Minibinder mutations against a pyridoxamine 5'-phosphate oxidase domain protein

The target is Pyridoxamine 5'-phosphate oxidase N-terminal domain-containing protein.

Target sequence: MARTPDSIGAKALEFLSEYHLATLTTLRKDGSPHVVAVGFTWDGEAGLARVITFEGSQKTLNVERGGYAVVSQVDGGRWLTLEGPARVTREPADVREGERRYAARYREPRPNPRRVVIEIAVERVMGSVLDPI

Starting minibinder: SSGYPFPNDEDADDRKYWISVINYLRKTLRKLKKEGDKEGVKIIIEWVKEALRWLLGQPDRDSPQMKSIRRRLRKILKEAEEFVNQ

Predicted starting complex, target first:
């Protein structure tokens, strides 16, 4: 029924390595969705989707309240959604890792003294690029 | 070449981004100086040096906008270094 990150095969990994913008959905205090454009990176060994952002951003505030987050990437008929519980980390090593992975996928990010990272512990995946069952 | 921003912040405009960073650094530096926190100011110094390095590596480094941003960052750096060295 629900698919897990173990279902991310070669086709999905290729899609995740390509340069694509995605949407990040988080929940406001009243439960309404906040949806914004982001870059993100997939770490298959840790099971994490990472979004680099900054202290005080709305997406950061939403996740800190006990967050659940959804990232979705679409290119024509190819699509992939990753979702799960999320947290915010400010640890220097975690921030450096998020920035390193972002730079590898996109570009060296602008320096930000308020940098934080949203880590989504991905539990559920959906998408046309997943391997057949 | 339009230079539309990469997807890493809600505020993609470079000018608004750097103005926000500069304002944050100025407020933080004033607070740390008032508290006598030299170690905190050293962190500001290292960050500003890294930001200046990054800006000098950008294709638009010589634009009036980017020169102005670097000038403001150098002013912050000088103030911070003077505090640490007193």
């Amino acid at each position: 029924m629900a698919r897990t990150p173990d279902s991310i095969g070669a086709k999905a990994l290729e899609f995740l390595s390509e340069y694509h913008l995605a949407t990040l959905t988080t929940l406001r205090k009243d439960g309404s969705p906040h949806v914004v454009a982001v870059g993100f990176t997939w770490d298959g060994e840790a099971g994490l989707a990472r979004v680099i952002t900054f202290e005080g951003s709305q997406k950061t505030l939403n996740v800190e309240r006990g967050g659940y987050a959804v990232v979705s990437q679409v290119d024509g008929g190819r699509w992939l959604t990753l979702e799960g519980p999320a947290r915010v980390t400010r640890e220097p090593a975690d921030v450096r890792e998020g920035e390193r992975r972002y730079a590898a996928r996109y570009r060296e990010p602008r320096p930000n003294p308020r940098r934080v990272v949203i880590e989504i512990a991905v539990e559920r995946v959906m998408g046309s690029v997943l391997d057949p069952i | 070449s339009s230079g539309y921003p990469f997807p890493n912040d809600e505020d993609a405009d470079d000018r608004k981004y750097w103005i926000s960073v500069i304002n944050y650094l100025r407020k933080t530096l004033r607070k740390l100086k008032k508290e006598g926190d030299k170690e905190g100011v050293k962190i500001i110094i290292e960050w500003v040096k890294e930001a200046l390095r990054w800006l000098l590596g950008q294709p638009d480094r010589d634009s009036p906008q980017m020169k102005s941003i670097r000038r403001r960052l150098r002013k912050i750096l000088k103030e911070a270094e003077e505090f640490v060295n007193q």

Every structure and binding outcome here comes from computation, not from experiment.

Q: Binder loop residue D9 forms salt bridges with target R110 and R115, while Y24 in the binder's first helix rests against target P113 and R114. What do D9S and Y24W do together?

A: Predicted binding is about the same, so the starting design stays. The pose shifts, with S9 meeting target V36, binder P5 reaching target R107, and W24 keeping the tyrosine's partners. The new contacts may offset the lost salt bridges.

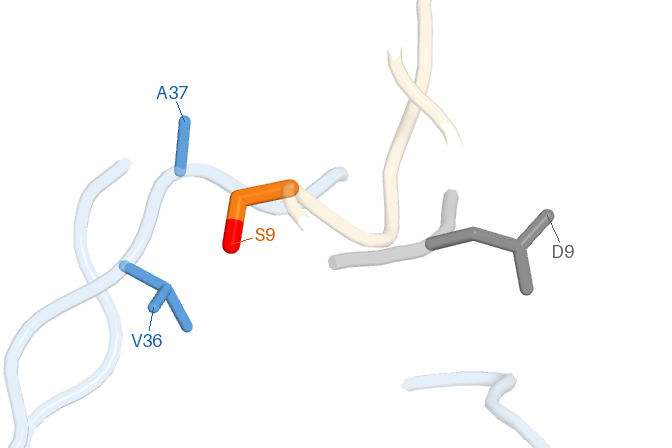
D9S near target V36 and A37, with the old binder laid onto the new pose, the old side chain gray, the new one orange and target residues blue. These views use one predicted model apiece and draw its polar contacts as dashes; the text counts only contacts that most of the models share.

Q: In the first helix, S20 has no consistent target contact and V21 lies against target P113. How does a mutant with S20V and V21A fare?

A: It scores below the starting design and is dropped. No reliable pose emerges. Alanine may be too short to cover the proline ring, but either mutation could be responsible.

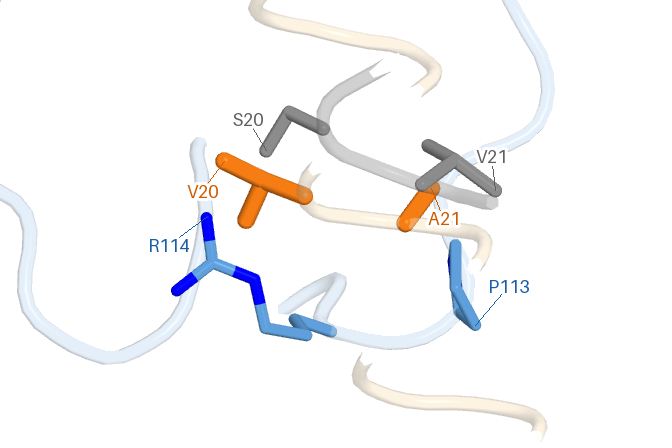
S20V and V21A with target P113 and R114.

Q: Binder loop residue E10 only grazes target F54 and K59. What comes of shortening it with E10D?

A: The prediction hardly moves, and E10 stays. D10 settles against target F54 with its charge preserved, apparently too small a difference to matter.

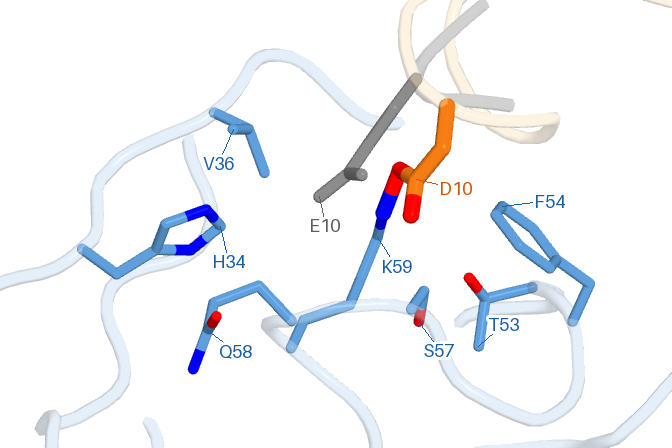
E10D among target residues including T53, F54 and K59.

Q: F6 in the binder's loop touches target R107, and W47 in its second helix covers target P111, N112 and P113. What happens with F6P and W47T?

A: The pair is predicted to impair binding and is set aside. The mutant cannot be placed with confidence. Threonine offers far less surface to the target's prolines, and proline restricts the binder's loop, so both are plausible causes.

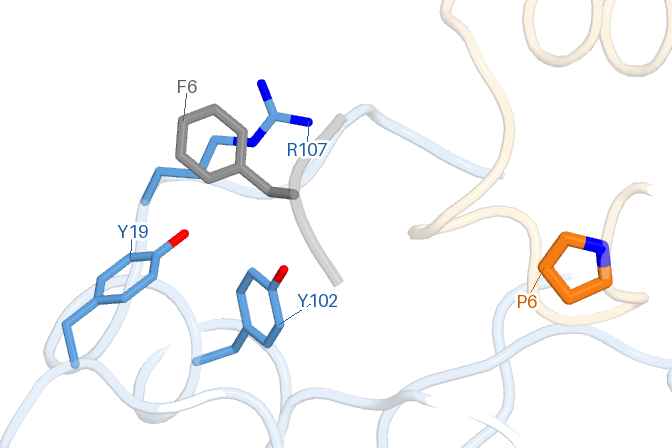
F6P near target Y19, Y102 and R107, with the mutant laid onto the earlier design's pose.

Q: What if E10Y puts an aromatic ring in place of the loop glutamate that skims target F54 and K59?

A: The mutant scores level with the starting design and is not kept. Y10 contacts target L21, binder F6 reaches target F54, and binder N8 hydrogen bonds to the backbone of target A37. It is unclear why these additions bring no gain.

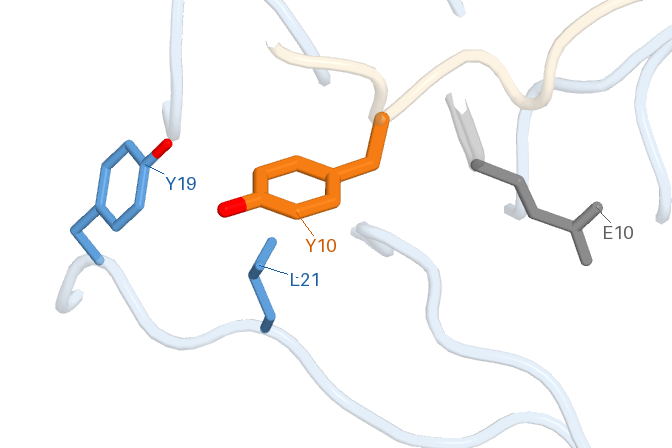
E10Y near target Y19 and L21, with the old binder laid onto the new pose.

Q: Y17 in the first helix leans on target R110 and N112 and hydrogen bonds to the backbone of target P111 and N112. What does Y17D do?

A: It brings a predicted loss, so Y17 stays. There is no trustworthy pose to inspect. An acid might seem a good partner for target R110, but aspartate probably cannot replace the ring's surface or reach the same backbone atoms.

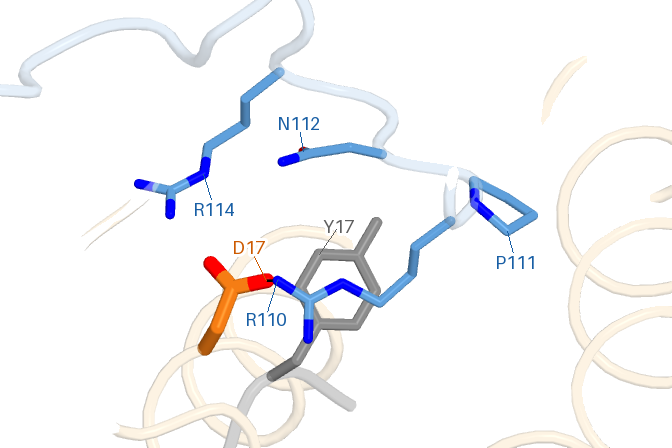
Y17D with target R110, P111, N112 and R114.

Q: In the binder's loop, P7 sits against target L21, while N8 brushes target T53, Y102 and R110. How do P7L and N8F compare?

A: They leave predicted binding essentially unchanged and are not carried forward. Neither new side chain finds a lasting partner. Binder E50 no longer sits close to the like charge of target E108, which may compensate for the lost proline contact.

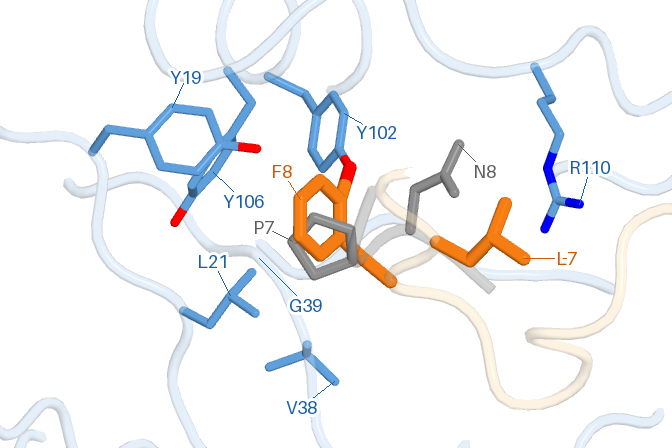
P7L and N8F with target residues including L21, Y102 and R110.

Q: Binder Y17 contacts target R110 and N112 and bonds to the neighboring target backbone. What about a different aromatic residue, through Y17W?

A: This mutant is predicted to bind more weakly and is rejected. Its placement is uncertain. With both aspartate and tryptophan falling short, the site seems to favor tyrosine's particular combination of ring size and hydroxyl group.

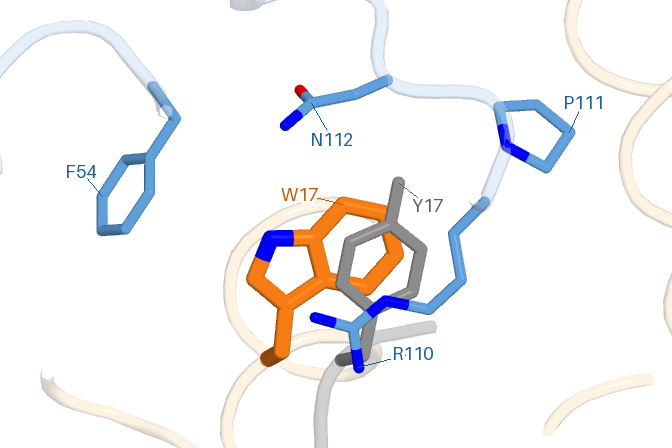
Y17W with target F54, R110, P111 and N112.

Q: W47 in the second helix spans target P111, N112 and P113. What is the effect of the smaller ring in W47F?

A: W47F is predicted to improve binding, and the mutant becomes the best design so far. F47 keeps the same partners, while the pose shifts and binder D9 loses its salt bridge to target R115. The contacts alone do not explain the gain, though a compact ring may sit more comfortably against the prolines.

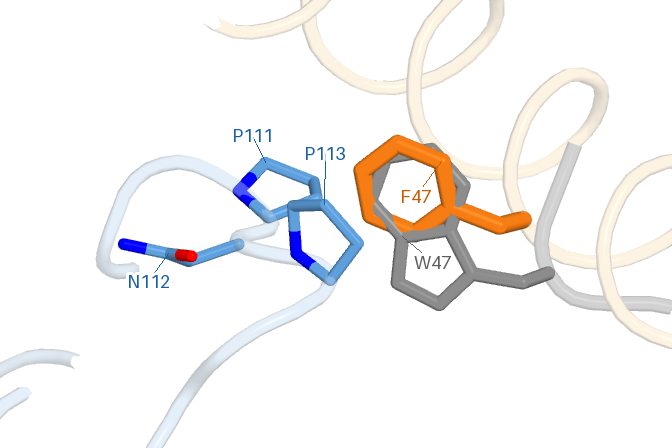
W47F with target P111, N112 and P113.

Q: With F47 in place, binder loop residue F6 lies against target G39 and Y102. What follows from F6S?

A: There is no clear predicted change, and F6 stays. Serine makes no steady contact and the binder repositions, suggesting that this ring is dispensable.

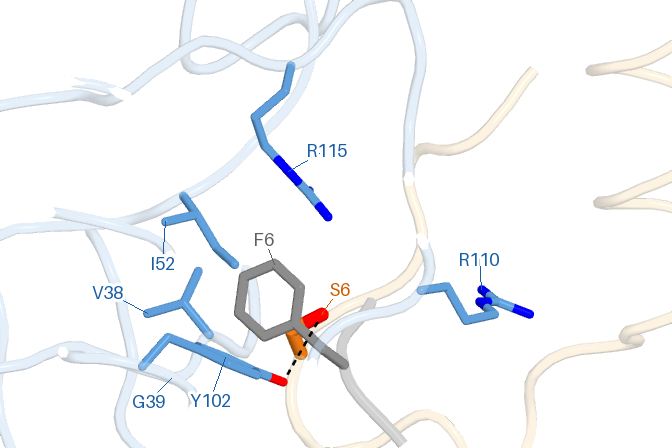
F6S with target residues including V38, G39 and Y102.

Q: Binder F47 rests on target P111, N112 and P113. How does F47V, a swap to a short branched side chain, turn out?

A: It gives a poorer predicted binder, so F47 is retained. V47 loses hold of the target, as do binder V21 and Y24, although the backbone of binder D11 gains a hydrogen bond to target R110. A ring at position 47 probably helps seat both helices around target P113.

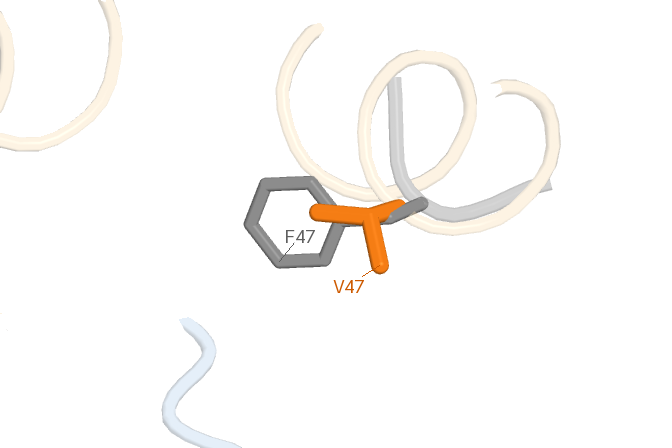
F47V, with the old binder laid onto the new pose.

Q: A51 in the second helix makes only glancing contact with target P111. What does enlarging it with A51L do?

A: The mutant scores below the best design so far and is discarded. The binder adopts a different pose in which L51 has no stable partner. There may be too little room for leucine in the previous arrangement.

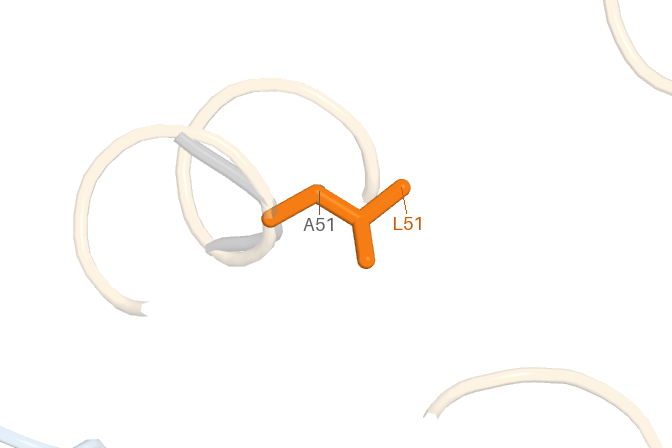
A51L, with the old binder laid onto the new pose.

Q: Binder F6 touches target G39 and Y102, and D14 in the first helix forms a salt bridge with target R110. What results from F6L with D14Y?

A: The prediction is roughly a tie, and neither mutation is kept. L6 contacts target L21, Y102 and R107, while Y14 just brushes target R110. Binder W54 loses its hydrogen bonds to the backbone of target E108 and P109. The loop's new contacts may balance these losses.

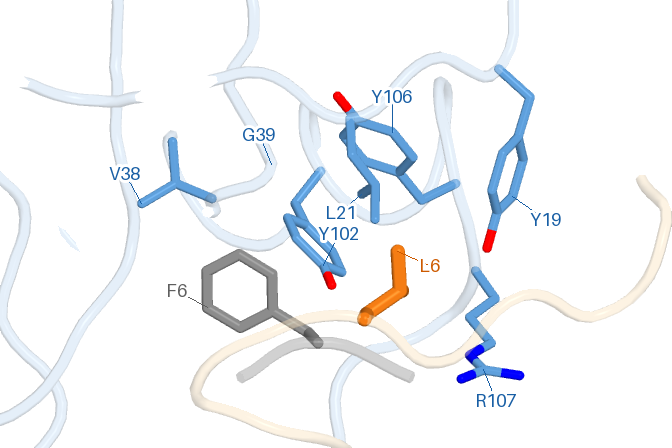
F6L with target residues including L21, Y102 and R107.

Q: The backbone of binder loop residue A12 hydrogen bonds to target R110, and V21 in the first helix meets target P113. How do the bulkier A12Y and V21L perform together?

A: The result is a predicted loss, so both are dropped. Y12 holds no regular contact, while L21 still touches target P113. The missing hydrogen bond is one likely cause, though leucine could also fit less well than valine.

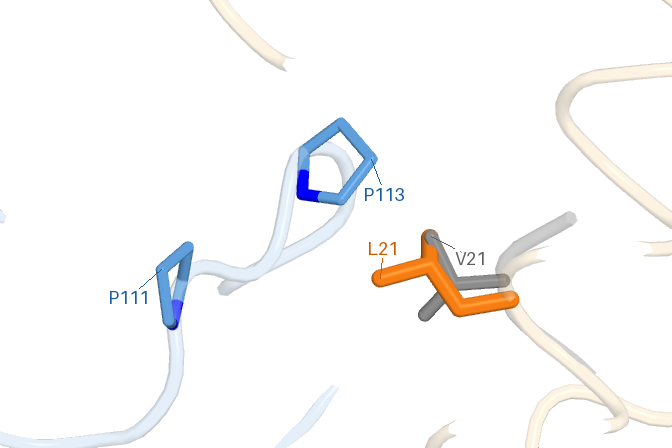
V21L with target P111 and P113.

Q: In the best design so far, loop residue N8 touches target F54 and hydrogen bonds to target R115. What happens when N8D adds a negative charge?

A: The mutant is predicted to bind more tightly, and N8D is carried forward alongside W47F. In a shifted pose, D8 still touches target F54, hydrogen bonds to target T53 and forms a salt bridge with target K59, while its backbone bonds to target R110. Binder F6 now reaches target F54, P113 and R114. Aspartate likely suits this spot because it can both accept a hydrogen bond from threonine and pair with lysine.

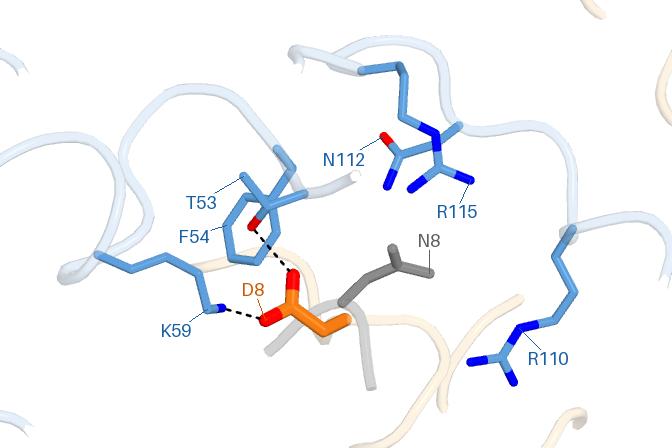
N8D with target residues including T53, F54, K59 and R110.

Q: Binder F6 now lies against target F54, P113 and R114, and binder D8 engages target T53, F54, K59 and R110. What do F6R and D8A do together?

A: They yield a predicted gain, making this the best design so far. The pose shifts, and binder D9 takes over the site at target T53 and K59, giving up salt bridges to target R110 and R115. A8 nestles against target V36 and forms a backbone-to-backbone hydrogen bond with target A37. Binder Y4 and P7 pick up target Y19 and V38, respectively, while binder E10 leaves target L21. R6 sits near the like charges of target R107 and R110, normally a drawback. The reseated loop probably explains the gain, but neither mutation can be credited alone.

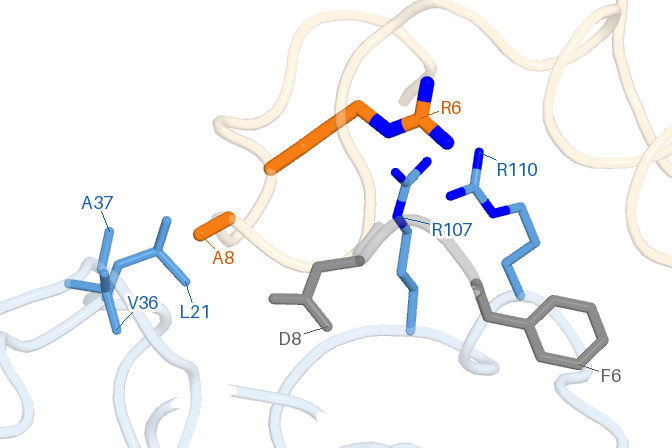
F6R and D8A near target V36, A37, R107 and R110, with the old binder laid onto the new pose.

Q: Binder D9 now hydrogen bonds to target T53, touches target F54, pairs with target K59 and bonds through its backbone to target R110. What is the effect of D9F?

A: The mutant scores far below the best design so far, and D9 stays. The pose shifts, F9 merely grazes target F54, and binder P7 leaves target V38. Binder R6 moves away from the target's arginines, but that evidently cannot make up for the lost polar contacts. Serine was tolerated here alongside Y24W, so the aspartate's importance probably depends on the loop's new position, and phenylalanine's bulk may add to the cost.

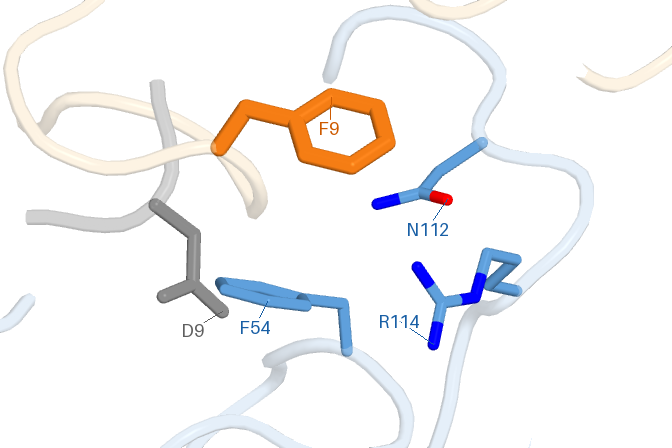
D9F near target F54, N112 and R114, with the old binder laid onto the new pose.

The best design overall differs from the start by F6R, N8A and W47F, and is predicted to bind far more tightly, with a confidently modelled interface.

Final sequence: SSGYPRPADEDADDRKYWISVINYLRKTLRKLKKEGDKEGVKIIIEFVKEALRWLLGQPDRDSPQMKSIRRRLRKILKEAEEFVNQ

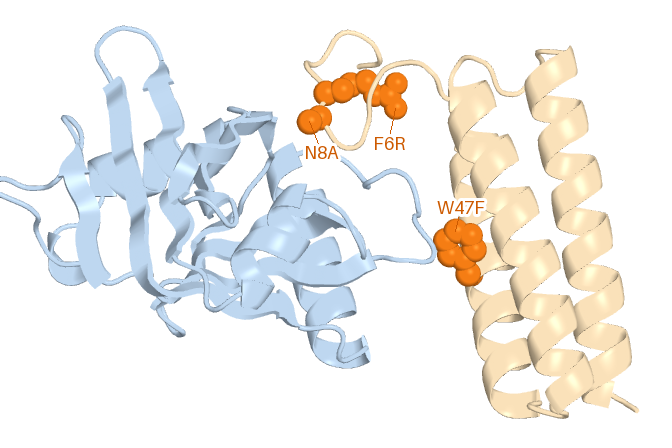
The whole final complex, with the target pale blue, the binder pale orange and side chains that differ from the start as orange spheres.

The predictions favor a binder whose helices cover the target's proline-rich stretch from E108 to R114. On the binder, that means tyrosine at 17 for its ring and hydrogen bonds, and an aromatic residue at 47, where phenylalanine does best of those tried. Binder V21 and Y24 meet target P113, W18 and W54 flank target R110 and P111, and D14 and R53 pair with the opposite charges of target R110 and E108, respectively.

In the binder's loop, the predictions favor an aspartate facing target T53 and K59, best supplied from position 9, with a small residue at 8 alongside target V36 and A37. Binder positions 6 and 10 appear more forgiving. The changes to avoid are replacing Y17, removing the ring at 47, adding leucine's bulk at 51 and swapping the anchoring aspartate for a large nonpolar side chain.